Interviewer: What surface does this nanobody cover on its target, a DUF1488 domain-containing protein from Vibrio?

Designer: A mostly helical face, where leucines lie beside several acidic side chains. Structures and outcomes alike are computed, not measured, with binding judged from predicted interfaces.

Interviewer: Here is the target sequence: MNQNILFTDQKHWDDSRQCVVFFAQQSGQLIACSASLSLLSQLDHQTLSSEKQALEAFQRVQFDLEELAEQAIEDEAFSPSGEIDLG

And the starting nanobody: QVQLQESGGGLVQAGESLRLSCAASGGTSRLFEMGWFRQAPGKEREFVASIYVRSGRSYAMDFVKGRFTISRDNSKNTLYLQMNSLKPEDTAVYYCAAARYFSGGNTEGGYDYWGQGTQVTVSS

The predicted pose of the binder on its target:
């Protein structure tokens, strides 16, 4: 069953969790998705060590991250808080 | 069920080129990543290159960078490996692999589907 999942332009760095947070919208509900510095580094095939580098890598790999988030949402792989943690 | 079939292997001399193909069939709509691995006699299977199916972004290991190019024809569900400037140390069985999710950093354990392999032999 295909669900209509769209991604917003909103994103931010979460320094305490060392991840980029971005947002999907499904049926009018906003779903927080997170991608760690480690995941970004693996997808981008580069060593990343700063917020600036993480956000730049996010722009390069955004299509791939959104595909992974869509798959996780379709598979109902939500954290206990209702978020998508891509790792 | 995804099925992968490699072709294009053979015997060549050092410095020559080969193009490997991997035809994918079955339930290919959810594939996230495809890649090539190789296994030389007496060695463990090693990662060569991968490509993200929808974005087309690719990566190749340093030992083949500049010589091998991975690509995919989405209309034919076919993965390619163009191998230029071949060396005797490239002699191996080459395997096509595919994954429904991110493979987790170029390890064979992250790939769900595998072909039977095609032999590449490079003589000096």
């Amino acid at each position: 069953m295909n669900q209509n999942i769209l991604f917003t332009d909103q994103k931010h760095w979460d320094d305490s969790r060392q991840c980029v947070v971005f947002f999907a919208q499904q049926s009018g509900q906003l779903i927080a998705c997170s991608a760690s510095l480690s995941l970004l580094s693996q997808l981008d095939h580069q060593t990343l060590s700063s917020e600036k580098q993480a956000l730049e890598a996010f722009q390069r790999v955004q299509f791939d991250l959104e595909e992974l988030a869509e798959q996780a949402i379709e598979d109902e792989a939500f954290s206990p808080s209702g978020e998508i943690d891509l790792g | 069920q995804v099925q992968l079939q490699e072709s294009g292997g053979g015997l060549v001399q050092a410095g020559e080129s080969l193009r490997l193909s991997c035809a994918a069939s079955g339930g290919t709509s959810r594939l996230f990543e495809m890649g090539w691995f190789r296994q030389a006699p007496g060695k463990e299977r090693e990662f060569v290159a991968s490509i993200y199916v929808r974005s087309g972004r690719s990566y190749a290991m340093d030992f083949v960078k500049g010589r091998f190019t991975i690509s995919r024809d989405n209309s034919k569900n076919t993965l390619y490996l163009q191998m230029n400037s071949l060396k005797p140390e490239d002699t191996a069985v080459y395997y096509c692999a595919a994954a429904r999710y991110f493979s987790g950093g170029n390890t064979e354990g992250g790939y769900d589907y595998w072909g039977q392999g095609t032999q590449v032999t490079v003589s000096s």

Numbering runs sequentially along each chain, not by an antibody scheme. Each trial alters the parent, the best binder so far. What happens with R30Y and S55N?

Designer: Binder Arg30, in CDR1, forms a salt bridge with target Asp75, and Ser55, in CDR2, hydrogen-bonds to target Asp64. Predicted affinity is far lower. The variant has no reliable placement, so I cannot tell which substitution is responsible.

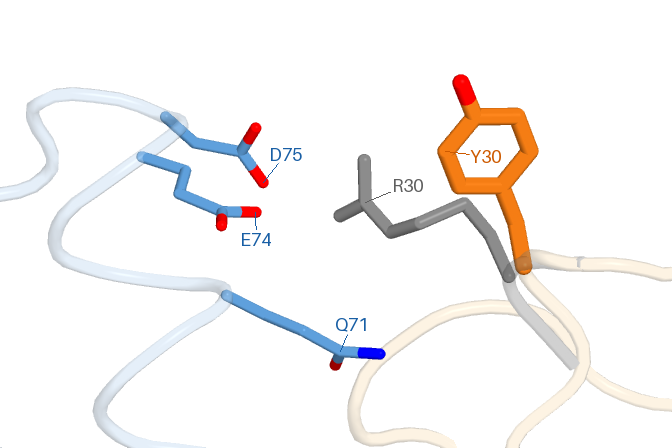
R30Y is overlaid on the parent's pose, with the old side chain gray, the new one orange, and target Gln71, Glu74 and Asp75 blue. Here and below, any dashes link polar atoms that lie close in one sampled model; the text counts only contacts that most of the models share.

Interviewer: What about S55A with R57Y?

Designer: Both CDR2 residues engage target Asp64, and Arg57 also pairs with target Asp44 and hydrogen-bonds to the Leu43 backbone. This scores far below the parent. Its pose is uncertain, but removing a hydroxyl and a positive charge probably leaves those aspartates poorly matched.

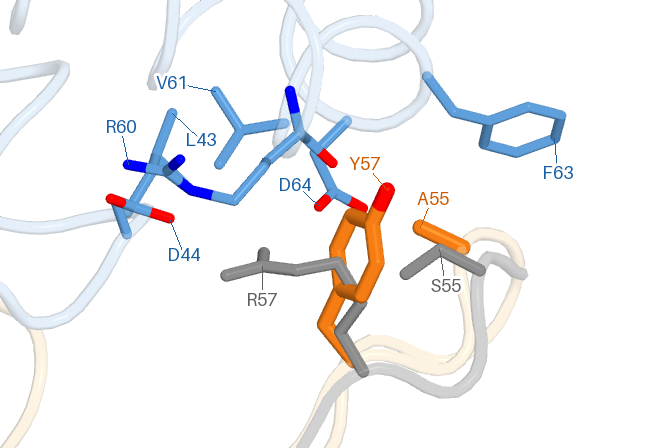
S55A and R57Y are overlaid on the parent's pose near target Leu43, Asp44 and Asp64.

Interviewer: And R100K with Y101R, in CDR3?

Designer: The backbone of binder Arg100 hydrogen-bonds to target Gln71, while Tyr101 rests against that glutamine and bonds to target Asp75. Predicted affinity is about the same, so the parent stays. Lys100 keeps the backbone bond. Arg101 gains a salt bridge to Asp75 as binder Arg30 loses its own, which may amount to an even trade.

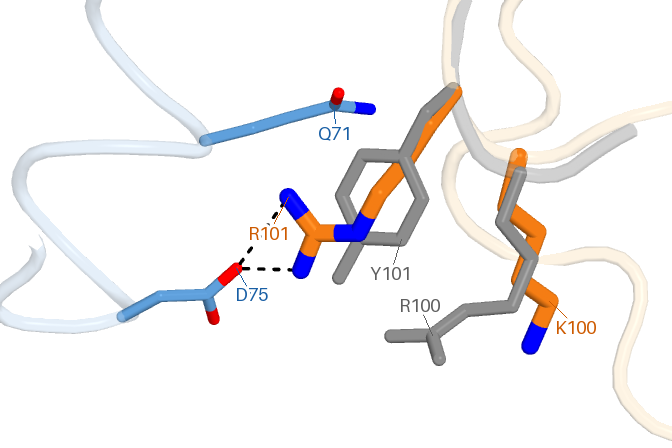
R100K and Y101R are shown with target Gln71 and Asp75.

Interviewer: How does S55G fare alone?

Designer: It removes the side chain that bonds to target Asp64, and the design scores below the parent. Glycine only grazes the aspartate, and binder Arg57 loses its links to target Asp64 and Leu43. I infer that the serine also helps organize its neighbor.

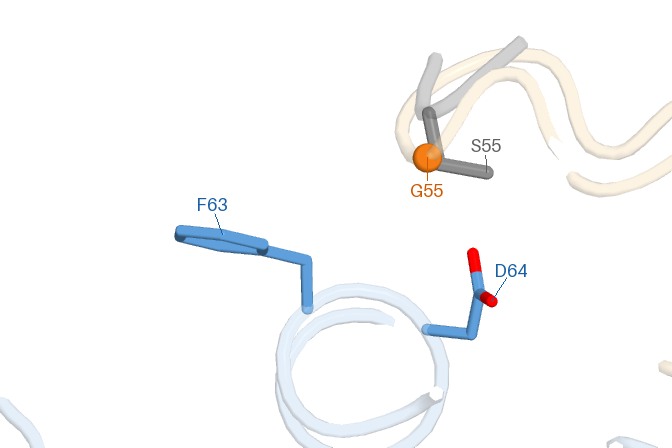
S55G is shown with target Phe63 and Asp64.

Interviewer: What comes of F32V with R54G?

Designer: Phe32, in CDR1, lies against target Asp64, Glu67 and Leu68, and Arg54, in CDR2, forms a salt bridge with that glutamate. Predicted affinity is much lower, with no dependable pose. Lost bulk, lost charge or both could explain it.

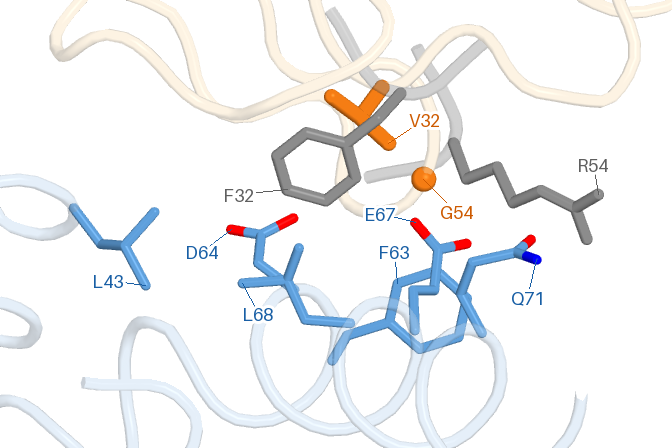
F32V and R54G appear beside target Asp64, Glu67 and Leu68.

Interviewer: And Y101N with G105L?

Designer: Binder Tyr101 contacts target Gln71 and Asp75, whereas Gly105, also in CDR3, has no stable partner. The variant scores level with the parent and is not kept. Asn101 brushes target Leu68, Leu105 brushes target Gln42, and binder Arg100 loses its backbone bond. The tyrosine's contacts seem dispensable.

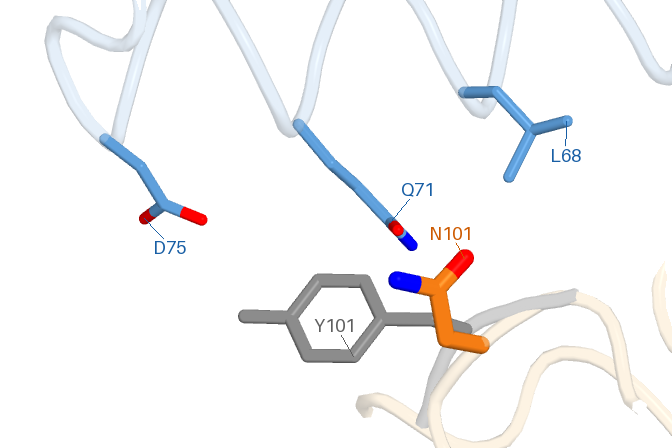
Y101N appears beside target Leu68, Gln71 and Asp75.

Interviewer: What does Y101S do?

Designer: It replaces the same ring next to target Gln71 and Asp75. Predicted affinity is higher, and this becomes the parent. Ser101 makes only a glancing contact with target Leu68, so the contacts don't explain the gain. Perhaps the loop settles more easily without the ring.

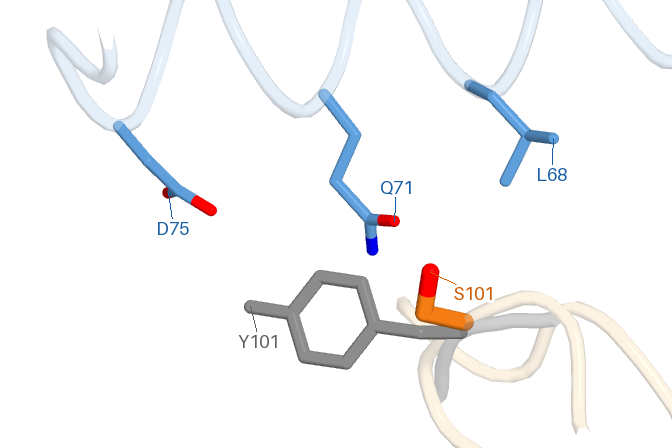
Y101S is shown with target Leu68, Gln71 and Asp75.

Interviewer: On that parent, how about S55R?

Designer: Binder Ser55 now sits against target Phe63 while still bonding to Asp64. The arginine variant scores far below the parent and cannot be placed with confidence. A positive charge might seem to suit an aspartate, but this spot probably lacks room for a long side chain.

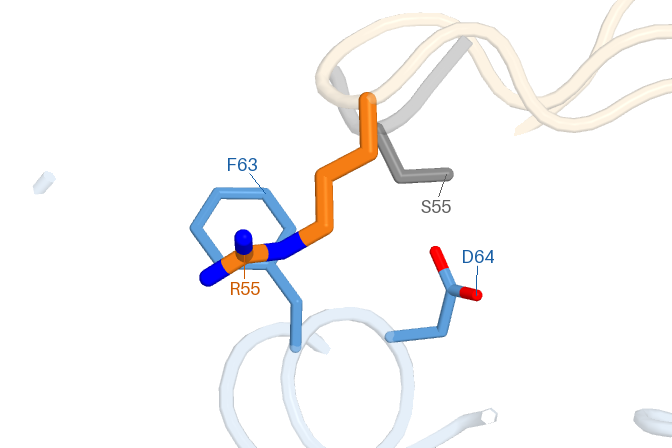
S55R is overlaid on the parent's pose near target Phe63 and Asp64.

Interviewer: What about Y59E with S101A?

Designer: Tyr59, in CDR2, leans on target His45, and binder Ser101 skims target Leu68. Predicted affinity is far lower, and no clear pose emerges. Exchanging a ring for a negative charge near an acidic surface is a plausible cause, though the alanine may contribute.

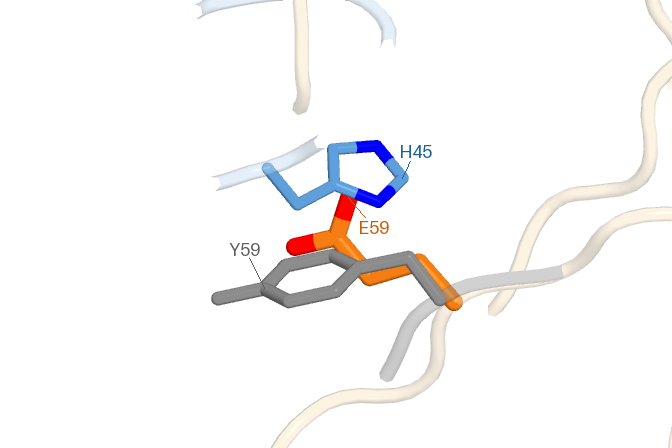
Y59E is shown with target His45.

Interviewer: And Y52N with R54M, both in CDR2?

Designer: Tyr52 contacts target Leu43 and Asp64 and hydrogen-bonds to the leucine's backbone. In this parent, Arg54 lies along target Met1, Phe63 and Glu67 and pairs with Glu70. The variant scores far below it. Without a trustworthy pose, I can only suggest that losing the ring, the charge or both undermines the loop's fit.

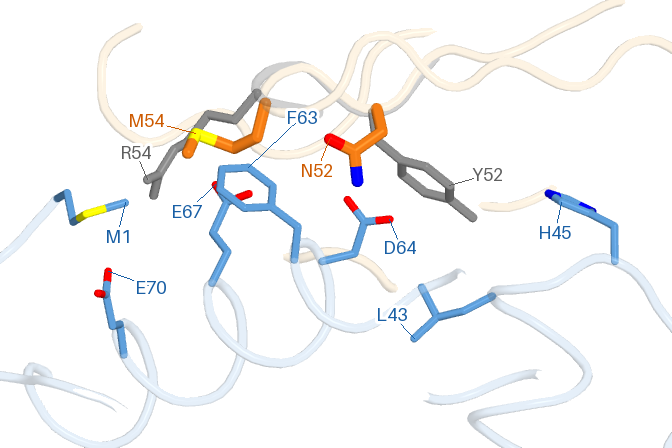
Y52N and R54M are overlaid on the parent's pose near target Leu43, Asp64, Glu67 and Glu70.

Interviewer: How do S55Y and R57L compare?

Designer: Binder Ser55 and Arg57 both hold target Asp64, through a hydrogen bond and a salt bridge. Predicted affinity is much lower, and the placement is unresolved. Tyrosine may crowd the serine's site, while leucine cannot supply arginine's polar bonds.

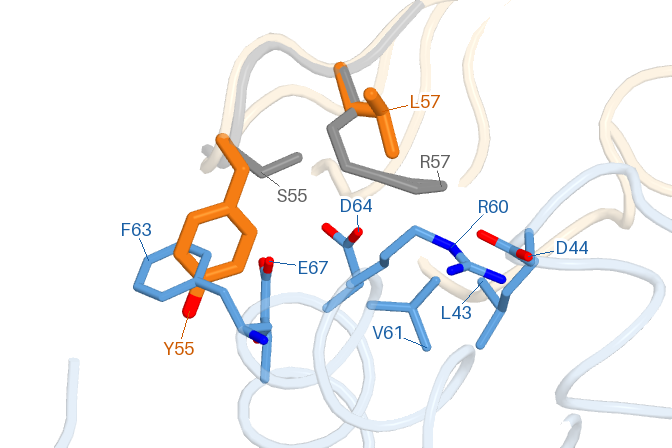
S55Y and R57L are overlaid on the parent's pose near target Leu43, Phe63 and Asp64.

Interviewer: What follows from Y59D with R100G?

Designer: Binder Tyr59 rests on target His45, and Arg100 now just reaches target Gln71. This scores below the parent. Both replacements keep similar contacts, which leaves the drop unexplained. Repulsion is one possibility, since both substitutions make the binder more negative against an acidic target.

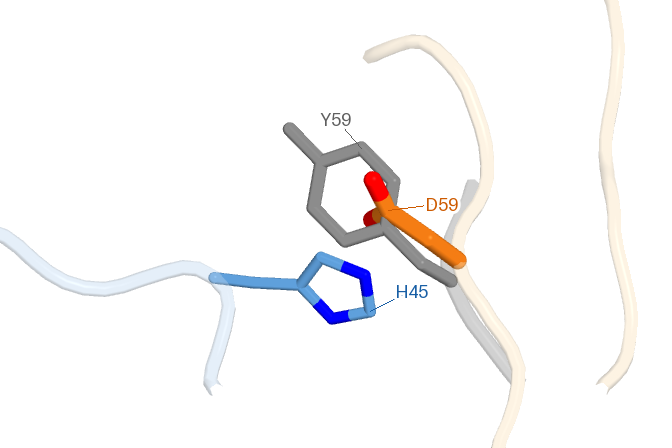
Y59D appears beside target His45.

Interviewer: And F32I with Y52V?

Designer: Between them, these two binder rings cover target Leu43, Asp64, Glu67 and Leu68. Predicted affinity is far lower, with no credible pose. Both replacements are hydrophobic, which suggests that ring shape, reach or the tyrosine's hydrogen bond matters beyond greasiness.

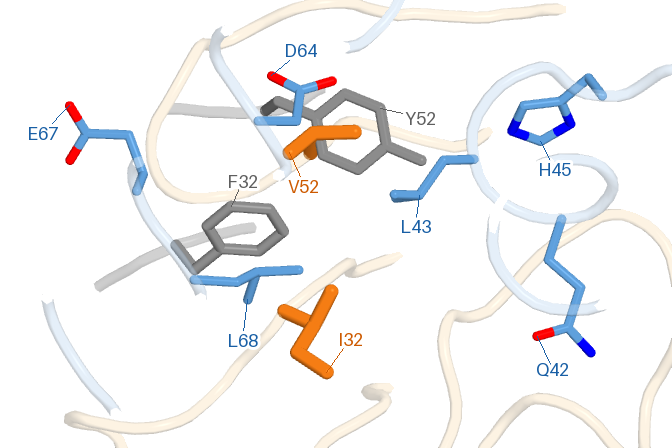
F32I and Y52V are shown with target Leu43, Asp64, Glu67 and Leu68.

Interviewer: What about F32L with R54P?

Designer: Binder Phe32 and Arg54 both lie against target Glu67, with the arginine also bridging to target Glu70. The pair scores far below the parent, and its binding mode is unclear. Proline removes the charge and could distort CDR2, while leucine may fill the ring's space poorly.

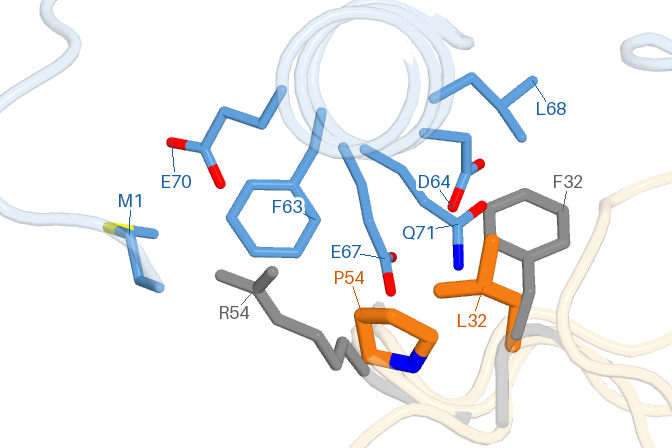
F32L and R54P are overlaid on the parent's pose near target Glu67, Leu68 and Glu70.

Interviewer: In CDR3, what do F102H and G104W do?

Designer: Phe102 touches target Leu39, Gln42, Leu43 and Leu68, while binder Gly104 hardly meets that glutamine. Predicted affinity is higher, and both substitutions carry forward. His102 keeps only target Leu39, but Trp104 spreads over target Ser38, Leu39, Gln42 and Gly87. The added indole surface plausibly outweighs the loss, though neither substitution is tested alone.

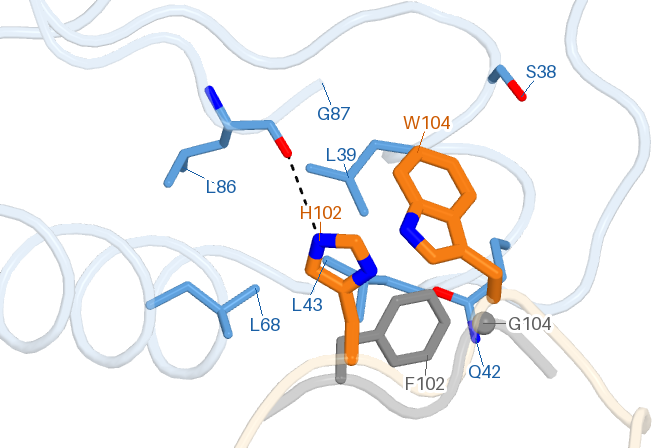
F102H and G104W are shown with target Ser38, Leu39, Gln42 and Gly87.

Interviewer: And F32L with G105S?

Designer: Binder Phe32 now contacts target Leu43 as well as Asp64, Glu67 and Leu68, and binder Gly105 grazes target Gln42. The result scores far below the parent, without a settled pose. Phe32 is the likelier cause given its central position, but the glycine's flexibility could matter too.

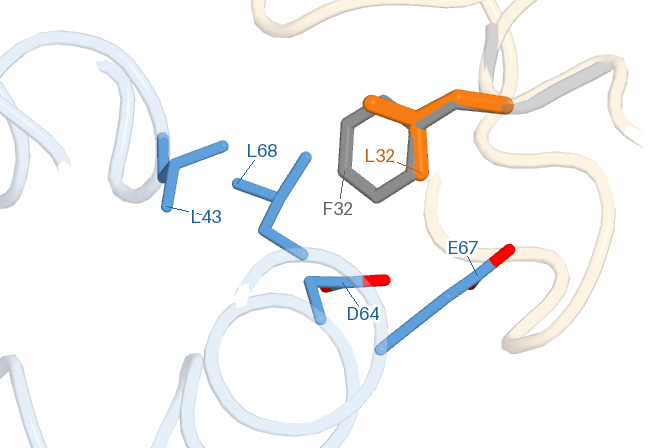
F32L is overlaid on the parent's pose near target Leu43, Asp64, Glu67 and Leu68.

Interviewer: How does W104Y fare?

Designer: Binder Trp104 spans target Ser38, Leu39, Gln42 and Gly87. With tyrosine, predicted affinity is lower. Only the Leu39 contact remains, so tryptophan's larger double ring appears to suit this patch better.

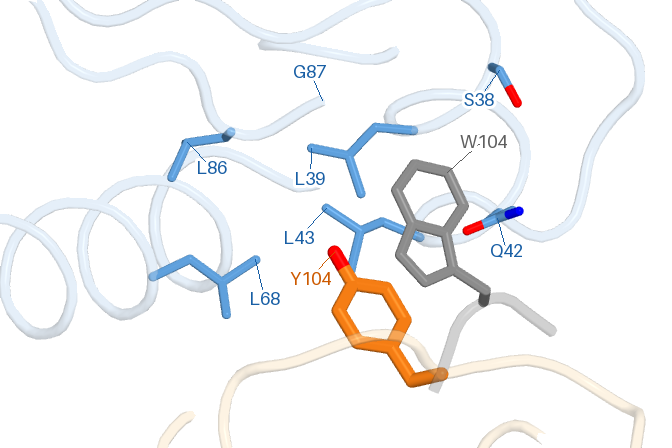
W104Y appears beside target Ser38, Leu39, Gln42 and Gly87.

Interviewer: What about S101P with S103A?

Designer: In CDR3, Ser101 lightly touches target Leu68, and Ser103 has no consistent contact. This scores above the parent and replaces it. Pro101 nestles against target Gln71, while Ala103 still lacks a steady partner. Binder Arg30 gains a hydrogen bond to target Gln71 and a salt bridge to Glu74, although binder His102 leaves target Leu39. Proline may stiffen the loop helpfully, but its effect cannot be separated from the alanine's.

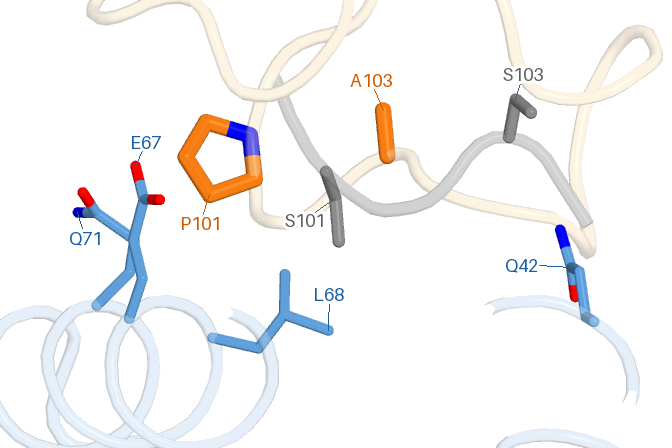
S101P and S103A are shown with target Gln42, Glu67, Leu68 and Gln71.

Interviewer: And R54Y with P101S?

Designer: Binder Arg54 runs along target Phe63 and Glu67 and pairs with Glu70, while binder Pro101 meets target Gln71. Predicted affinity is far lower, and the pose is unreliable. Earlier parents tolerate Ser101, so I suspect mainly the loss of arginine beside the glutamates.

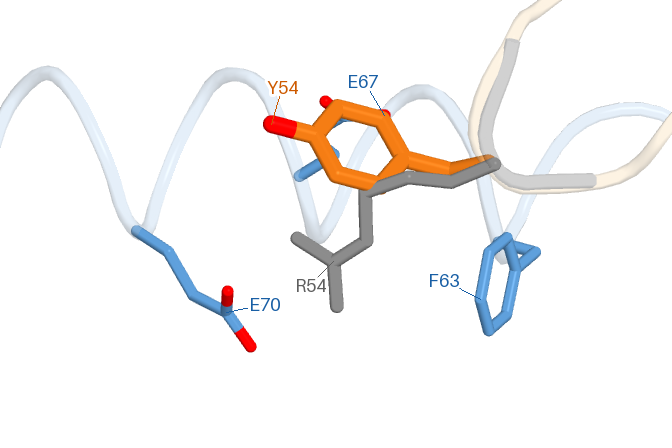
R54Y is overlaid on the parent's pose near target Phe63, Glu67 and Glu70.

Interviewer: Which design comes out best overall?

Designer: The one carrying Y101P, F102H, S103A and G104W relative to the start. It scores far above the starting nanobody and has a confidently predicted interface. Its sequence is: QVQLQESGGGLVQAGESLRLSCAASGGTSRLFEMGWFRQAPGKEREFVASIYVRSGRSYAMDFVKGRFTISRDNSKNTLYLQMNSLKPEDTAVYYCAAARPHAWGNTEGGYDYWGQGTQVTVSS

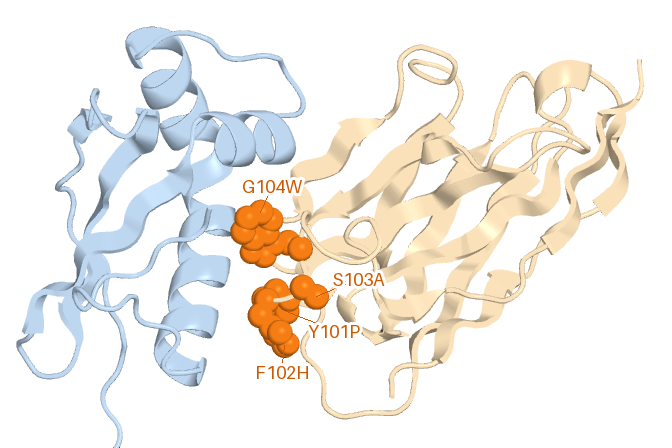
The whole final complex shows the target in pale blue, the binder in pale orange, and side chains that differ from the start as orange spheres.

Interviewer: So what does this target want from a binder?

Designer: The predictions favor aromatic rings on its hydrophobic patches and polar partners for its acids. Binder Phe32 and Tyr52 cover the area around target Leu43 and Asp64, and binder Tyr59 rests on target His45. The small hydroxyl side chain of Ser55 joins Arg57 in holding target Asp64, while binder Arg54 and Arg30 pair with target Glu70 and Glu74, respectively.

The predicted gains come in CDR3, with a compact serine or proline at position 101 and a broad tryptophan at 104, which ends up against target Leu39, Leu86 and Gly87.

The predictions argue against shrinking the rings at 32, 52 or 104, enlarging or removing the Ser55 side chain, replacing the CDR2 arginines, or putting an acid at 59. Much of that evidence comes from paired substitutions, so the warnings are firmest for binder Ser55 and Trp104, where single substitutions lower predicted affinity.